Interviewer: The target is a DUF1330 domain-containing protein from Parvularcula: MTGFIDPDREAFRQFAKMEIEGPVHMLNLIKLRASAAYADGRKAKGAEAYAAYGEASAPFFQKNGGKIVWRGTPRFPLIGPSDETWDLGFVAGYPSKDHFLAMVKDEGYQAIVFHRQAAVETSRLHCFEAAKGAGVFG

The starting binder is a nanobody: QVQLVESGGGLVQPGGSLRLSCVASGFTFSSYNMNWFRQAPGKEREFVAGVYSDGSTTYYADSVKGRFTVSRDDAKNTVYLQMNSLKPEDTGVYYCKREDVWEYEELWGQGTQVTVSS

Computed backbone of the complex, before any changes:
């Protein structure tokens, strides 16, 4: 599966208009390129480019109340397309949707997001509102 | 308001040179990578050249390498495209574009016409 690196502008516009109460959990699944695709042709592994993005983005993430709620190493697509595999999986929590929006729209963040573009082959980013569980499925 | 305004296009003979400018306003220019695209009649816009926000790292389409030079002056909020050894195939409307991800609309200039003809 290719594409799904950057948000679709119409989807992002719709997301910005949504009313979401309380903290949001942003589920990330990321497939990294073997070789990073920097526009200038610099040599790097996809993982190295993503690490650069992680380091450069950290101040904006922290400034906007971000924290990693959960992180795991993807190992196997037990249910789903057998060729849909991931390299990274984590949930980033923000105090609200507006805190997430403030981070990604920050011009300082915009200056370094090209590292993510160079690193990622494909990804999923899904926004969740936290929900209380009863210790059962559903 | 947020905008990009290109200038410097014109009619030039093959082998000639032109320098395009793109002046930005309404945003923090130094924070964004800036790209030049062009569009020939009946064709899709194609990438020409770009410069990273660090002010010095540049990249080019193969068709223009060695002939075109992109640069930026952050103090003037301006990106430049120096075009040398122009060919009829370089004819088209040249657009500057702010490279962005988490924005609701793409930011393009209105374009400036470059015509290479004898």
């Amino acid at each position: 599966m290719t594409g799904f690196i950057d948000p679709d502008r119409e989807a992002f516009r719709q997301f910005a208009k949504m009313e979401i109460e309380g903290p949001v959990h942003m589920l990330n699944l990321i497939k990294l390129r073997a070789s990073a695709a920097y526009a200038d042709g610099r040599k790097a592994k996809g993982a190295e480019a993503y690490a650069a993005y992680g380091e450069a983005s950290a101040p904006f993430f922290q400034k906007n109340g971000g924290k990693i709620v959960w992180r795991g190493t993807p190992r196997f697509p037990l249910i789903g397309p057998s060729d849909e595999t991931w390299d990274l999986g984590f949930v980033a929590g923000y105090p609200s949707k507006d805190h997430f929006l403030a981070m990604v729209k920050d011009e300082g963040y915009q200056a370094i997001v090209f590292h993510r573009q160079a690193a990622v082959e494909t990804s999923r980013l899904h926004c969740f509102e936290a929900a209380k569980g009863a210790g059962v499925f559903g | 308001q947020v905008q990009l305004v290109e200038s410097g296009g014109g009619l030039v003979q093959p082998g000639g040179s032109l320098r395009l400018s793109c002046v930005a306003s309404g945003f923090t220019f130094s924070s964004y990578n800036m790209n030049w695209f062009r569009q020939a009649p009946g064709k899709e816009r194609e990438f020409v050249a770009g410069v990273y926000s660090d002010g010095s790292t540049t990249y080019y389409a193969d068709s223009v390498k060695g002939r075109f030079t992109v640069s930026r002056d952050d103090a003037k909020n301006t990106v430049y495209l120096q075009m040398n050894s122009l060919k009829p195939e370089d004819t088209g409307v040249y657009y500057c574009k702010r490279e962005d991800v988490w924005e609701y609309e793409e930011l393009w200039g209105q374009g400036t016409q470059v015509t290479v003809s004898s």

Where do they meet?

Designer: The site is mostly helical. Numbering each chain sequentially, without an antibody scheme, the binder's CDR3 sets Trp102 among hydrophobic target residues, including Phe12, Phe100 and Leu125, and runs past the target's Arg9 and Arg13. CDR1 meets target Glu107, while CDR2 covers the target loop carrying Ala39 and Asp40. All structures and effects on binding here are computed, not measured.

Interviewer: Call the best design so far the template. What does the replacement Y104E do in CDR3?

Designer: This candidate is predicted to bind better and becomes the template. Tyr104 lay against the target's Phe12, Arg13, Ala16 and Lys105. Glutamate keeps the first two contacts and the backbone hydrogen bond to Arg13, while binder Trp102 loses touch with target Tyr109. A negative charge near arginine and lysine plausibly outweighs the lost packing.

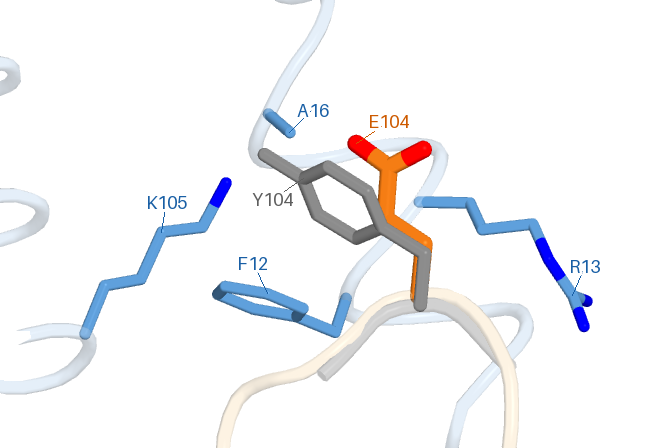
Y104E, with the old side chain gray, the new one orange, and target Phe12, Arg13, Ala16 and Lys105 blue. The close-ups each come from a single predicted structure, whose polar contacts are dashed; a bond that most other predictions lack is treated as absent in the text.

Interviewer: And Y52F, in CDR2?

Designer: It is predicted to bind worse, so tyrosine stays. Tyr52 hydrogen-bonds to the backbone of target Ala39 and rests against Asp40 and Phe114. Phenylalanine touches Ala39 and Asp40 but loses both the bond and Phe114, suggesting that the hydroxyl anchors the ring.

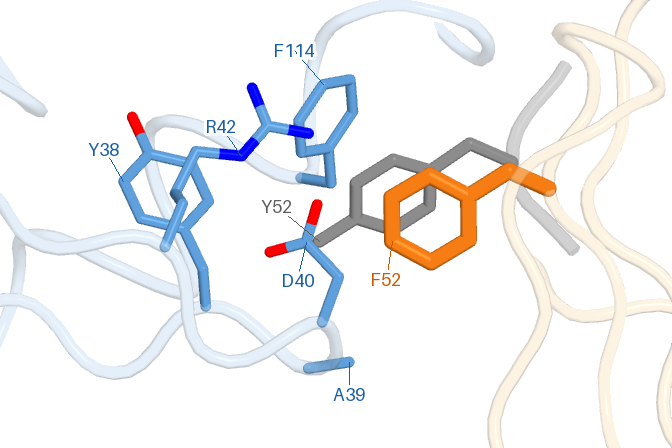
Y52F beside target Tyr38, Ala39, Asp40, Arg42 and Phe114.

Interviewer: What happens with E106F, in CDR3?

Designer: That candidate is predicted to bind far worse. Glu106 lies against target Arg9, whereas phenylalanine cannot be placed reliably. Removing a negative charge beside arginine is a possible cause, but the new contacts are unknown.

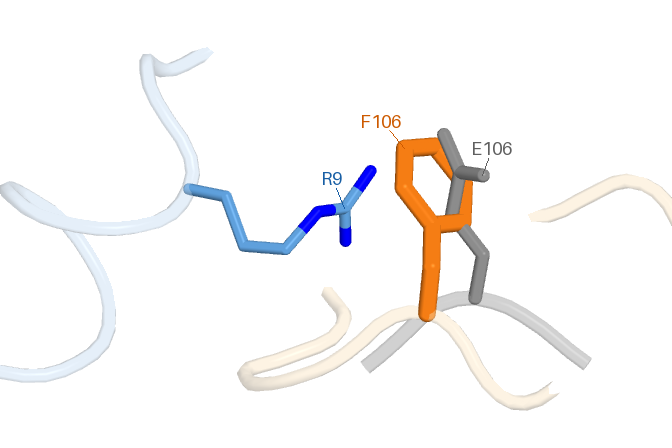
E106F with target Arg9.

Interviewer: How about E103I, in the same loop?

Designer: With isoleucine the nanobody is predicted to bind better, so the template now carries Y104E and E103I. Either residue at 103 bonds to target Arg9 through its backbone, and the differences appear elsewhere. Binder Ser31 and Tyr32 gain hydrogen bonds to target Glu107, and binder Tyr52 reaches target Tyr38, while some packing against target Asp40 and Val113 disappears. Isoleucine may help indirectly, by changing how the binder sits.

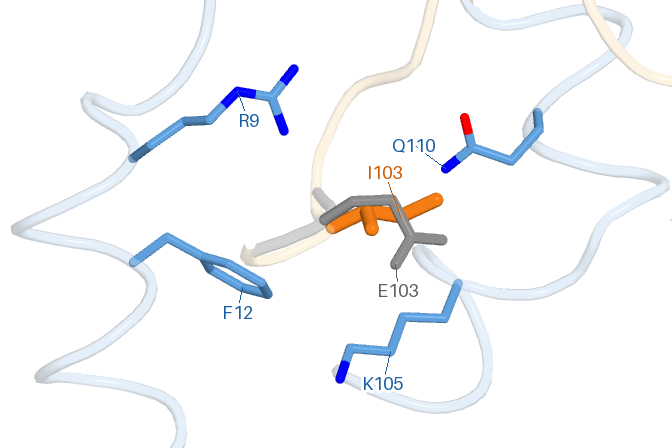
E103I with target Arg9, Phe12, Lys105 and Gln110.

Interviewer: What does I103D do there?

Designer: It is predicted to bind far worse. The backbone bond to Arg9 survives, but binder Tyr32 loses its bond to Glu107 and binder Tyr52 leaves Tyr38. Added CDR3 packing on target Val113 and Tyr109 does not compensate. Since both acidic residues trail isoleucine, I infer that negative charge suits this position poorly, despite the nearby arginine.

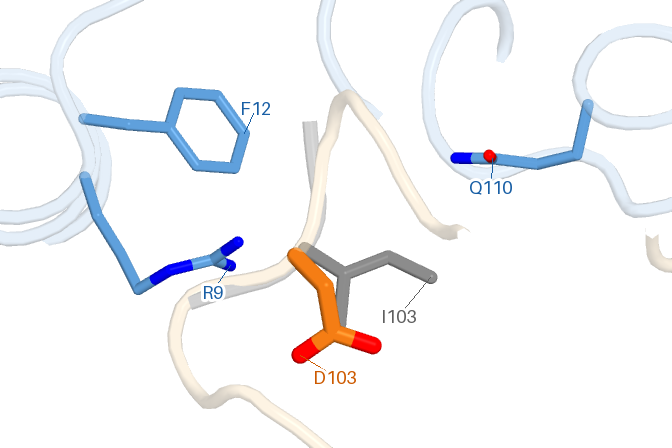
I103D with target Arg9, Phe12 and Gln110.

Interviewer: And I103T?

Designer: Threonine is predicted to bind worse, so Ile103 stays. It keeps the backbone bond and even adds a side-chain hydrogen bond to Arg9. However, binder Val101 loses contact with target Pro7, and binder Glu104 loses a salt bridge it makes with target Lys105 in the template. Threonine branches like isoleucine, so nonpolar character or size may matter beyond branching.

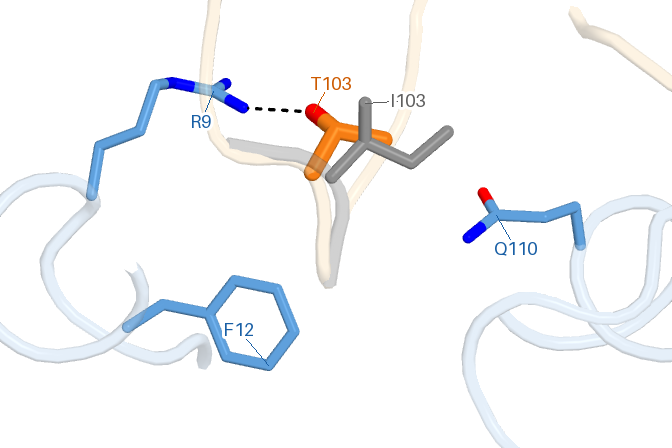
I103T alongside target Arg9, Phe12 and Gln110.

Interviewer: Back at position 106, how does E106Q fare?

Designer: This candidate is predicted to bind worse. In the current template, Glu106 both touches target Arg9 and forms a salt bridge with it. Glutamine, similar in size but neutral, retains only the packing. Together with the phenylalanine result, that points to the charge as the useful feature.

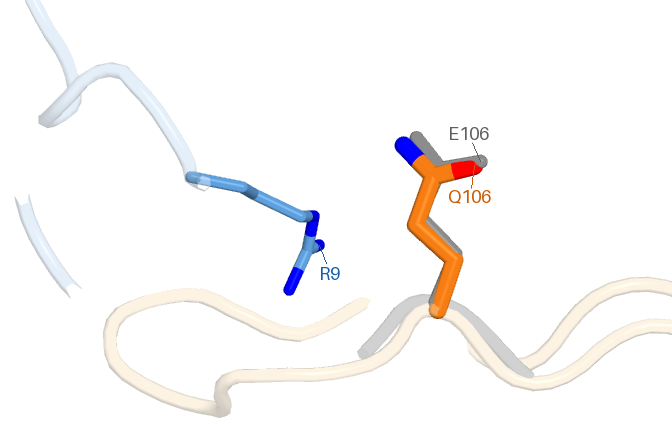
E106Q beside target Arg9.

Interviewer: What about V101L, also in CDR3?

Designer: The leucine version is predicted to bind far worse. Like valine, it contacts the target's Asp6 and Pro7 and bonds through its backbone to Gln110, and it also reaches Val113. But in CDR2, Ser53 loses a hydrogen bond to the backbone of target Ala111, and Tyr52 parts from target Tyr38. The longer side chain may nudge the binder out of position.

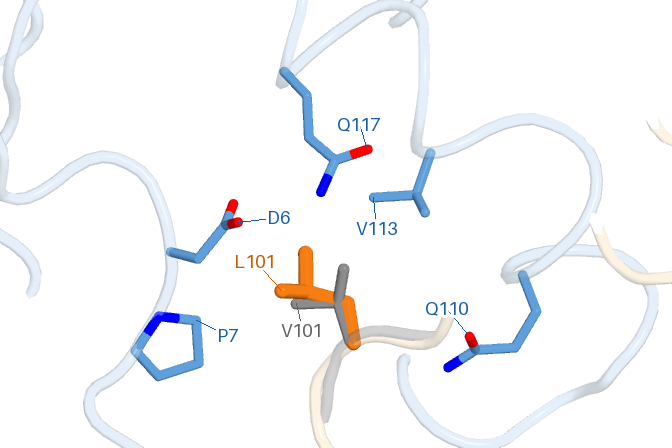
V101L among target Asp6, Pro7, Gln110, Val113 and Gln117.

Interviewer: Moving to CDR1, what comes of Y32F?

Designer: It is predicted to bind worse. The ring still lies against target Glu107 and Gln110, but without the hydroxyl it cannot hydrogen-bond to Glu107. Binder Ser31 and Ser53 also lose bonds to the target backbone, so the hydroxyl appears to support a wider polar network.

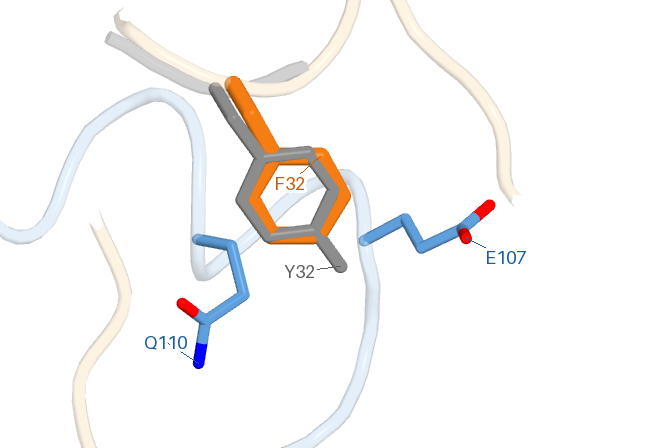
Y32F with target Glu107 and Gln110.

Interviewer: And Y59T, in CDR2?

Designer: Compared with the template, it is predicted to bind worse. Tyr59 rests on target Ala39, while threonine makes no lasting contact. Binder Thr57 now touches Ala39, but binder Tyr52 loses its hydrogen bond there, and binder Asp54 comes near the similarly charged target Asp40. The ring may hold CDR2 in register with this loop.

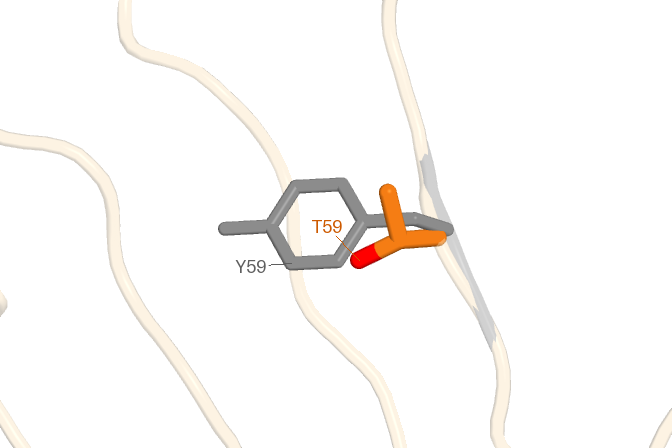
Y59T, with the old binder laid onto the new pose and no target residue close enough to draw.

Interviewer: What does Y32N do in CDR1?

Designer: That candidate is predicted to bind far worse. Asparagine only grazes target Glu107, giving up tyrosine's hydrogen bond and its packing on Gln110. Binder Ser31 also loses its bonds to the backbone of target Glu107 and Ala111. Phenylalanine cost less, which suggests that ring and hydroxyl both contribute.

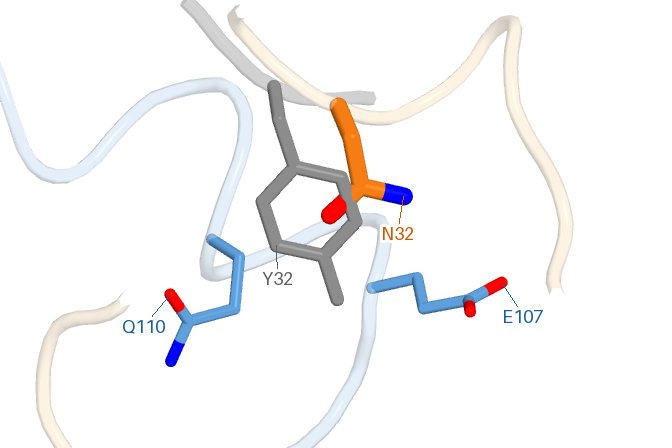
Y32N beside target Glu107 and Gln110.

Interviewer: How does Y52F fare now that the template includes Ile103?

Designer: Here it is predicted to bind far worse. Tyr52 touches target Tyr38, Ala39 and Phe114 and bonds to the Ala39 backbone, whereas phenylalanine keeps only the Ala39 packing. Binder Ser31 and Ser53 also lose their bonds to target Ala111. The penalty may be larger because more of this template's interface depends on the hydroxyl.

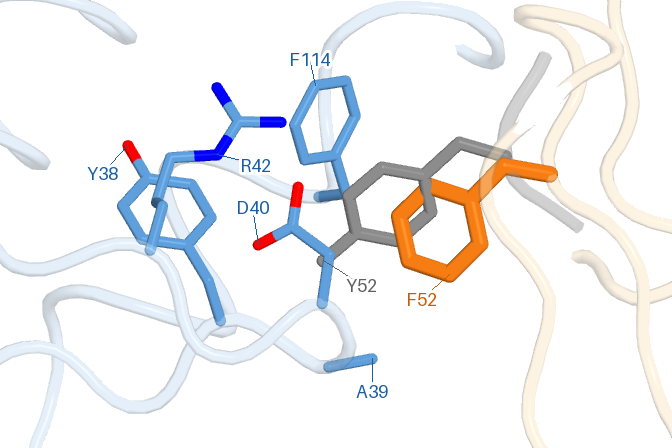
Y52F with target Tyr38, Ala39, Asp40, Arg42 and Phe114.

Interviewer: What about Y59W, a larger ring in CDR2?

Designer: With tryptophan, the nanobody is predicted to bind far worse. It contacts target Ala39 as tyrosine does, but binder Tyr52 loses Tyr38 and binder Ser53 loses its bond to Ala111, although CDR3 gains some packing. Extra bulk may displace CDR2, but the contacts do not fully explain so large a drop.

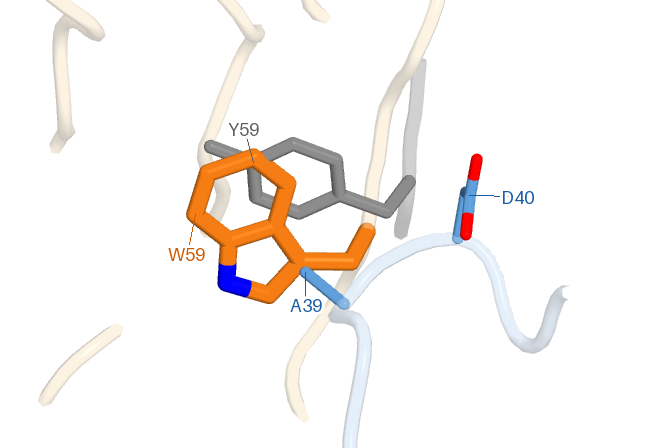
Y59W with target Ala39 and Asp40.

Interviewer: And Y59L?

Designer: It is predicted to bind worse. Like threonine, leucine fails to keep contact with target Ala39, binder Tyr52 loses its hydrogen bond, and binder Asp54 approaches target Asp40. Hydrophobicity alone seems insufficient. With smaller and larger residues both trailing, tyrosine's particular size and shape probably matter.

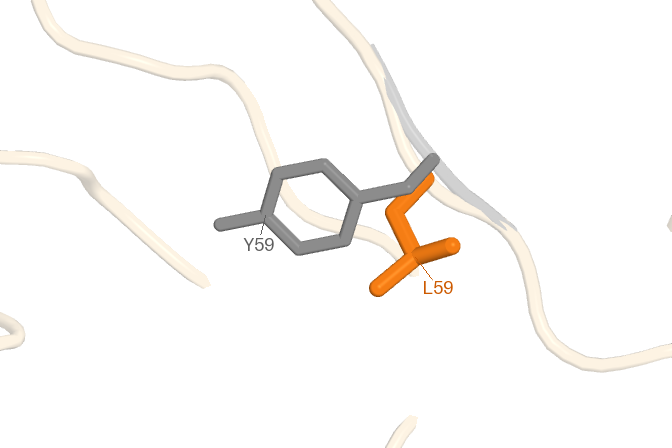
Y59L, with the old binder overlaid on the new pose and no target residue near enough to show.

Interviewer: What happens with T57Y, in the same loop?

Designer: This candidate is predicted to bind far worse. Thr57 touches target Asp40, and tyrosine extends that contact to Arg42. Binder Tyr52 also picks up both residues while leaving target Tyr38. The added ring may draw its neighbour into a less favorable arrangement, though the contacts alone do not account for the size of the loss.

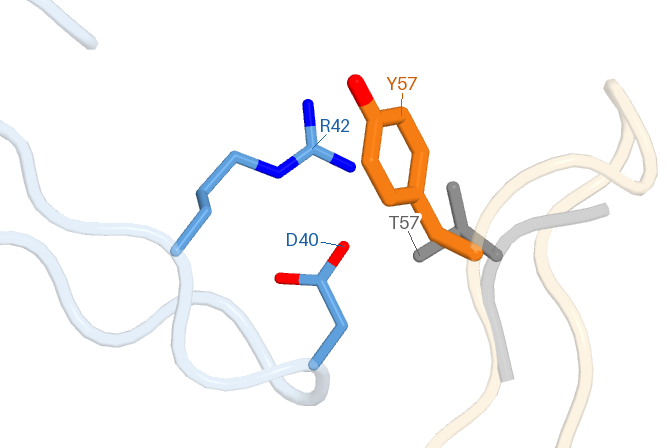
T57Y with target Asp40 and Arg42.

Interviewer: Which design comes out best overall?

Designer: The one carrying Y104E and E103I, which is predicted to bind far better than the start, with a confidently modelled interface: QVQLVESGGGLVQPGGSLRLSCVASGFTFSSYNMNWFRQAPGKEREFVAGVYSDGSTTYYADSVKGRFTVSRDDAKNTVYLQMNSLKPEDTGVYYCKREDVWIEEELWGQGTQVTVSS

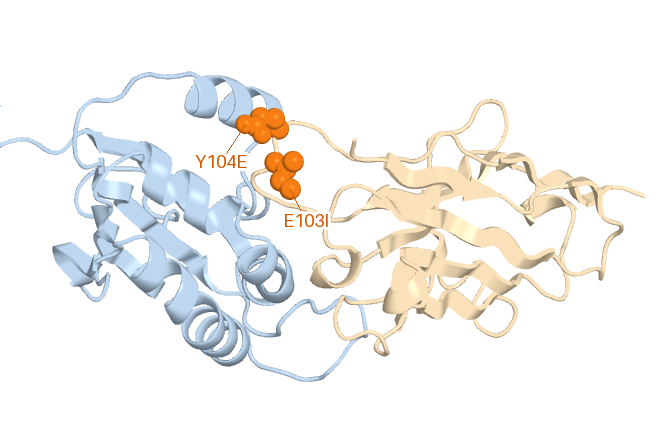
The whole final complex, with the target pale blue, the binder pale orange, and the E103I and Y104E side chains as orange spheres.

Interviewer: So what does this target want from a binder?

Designer: The predictions favor a CDR3 with a nonpolar center and acidic flanks. Compact Val101 and nonpolar Ile103 surround Trp102, which sits in the hydrophobic patch. Binder Asp100 and Glu106 pair with target Arg9, binder Glu105 with Arg13, and binder Glu104 with Lys105. Asp100, Trp102 and Glu105 have no replacements to compare, so their roles rest on contacts alone.

In the other loops, the predictions favor tyrosines: Tyr32 bonding to target Glu107, Tyr52 bonding to the backbone of target Ala39, and Tyr59 resting on that alanine. They disfavor removing the hydroxyls at 32 and 52, resizing 59, adding bulk at 57 or 101, making 103 acidic or polar, and neutralizing 106. An extra local contact often comes with weaker predicted binding when contacts elsewhere are lost.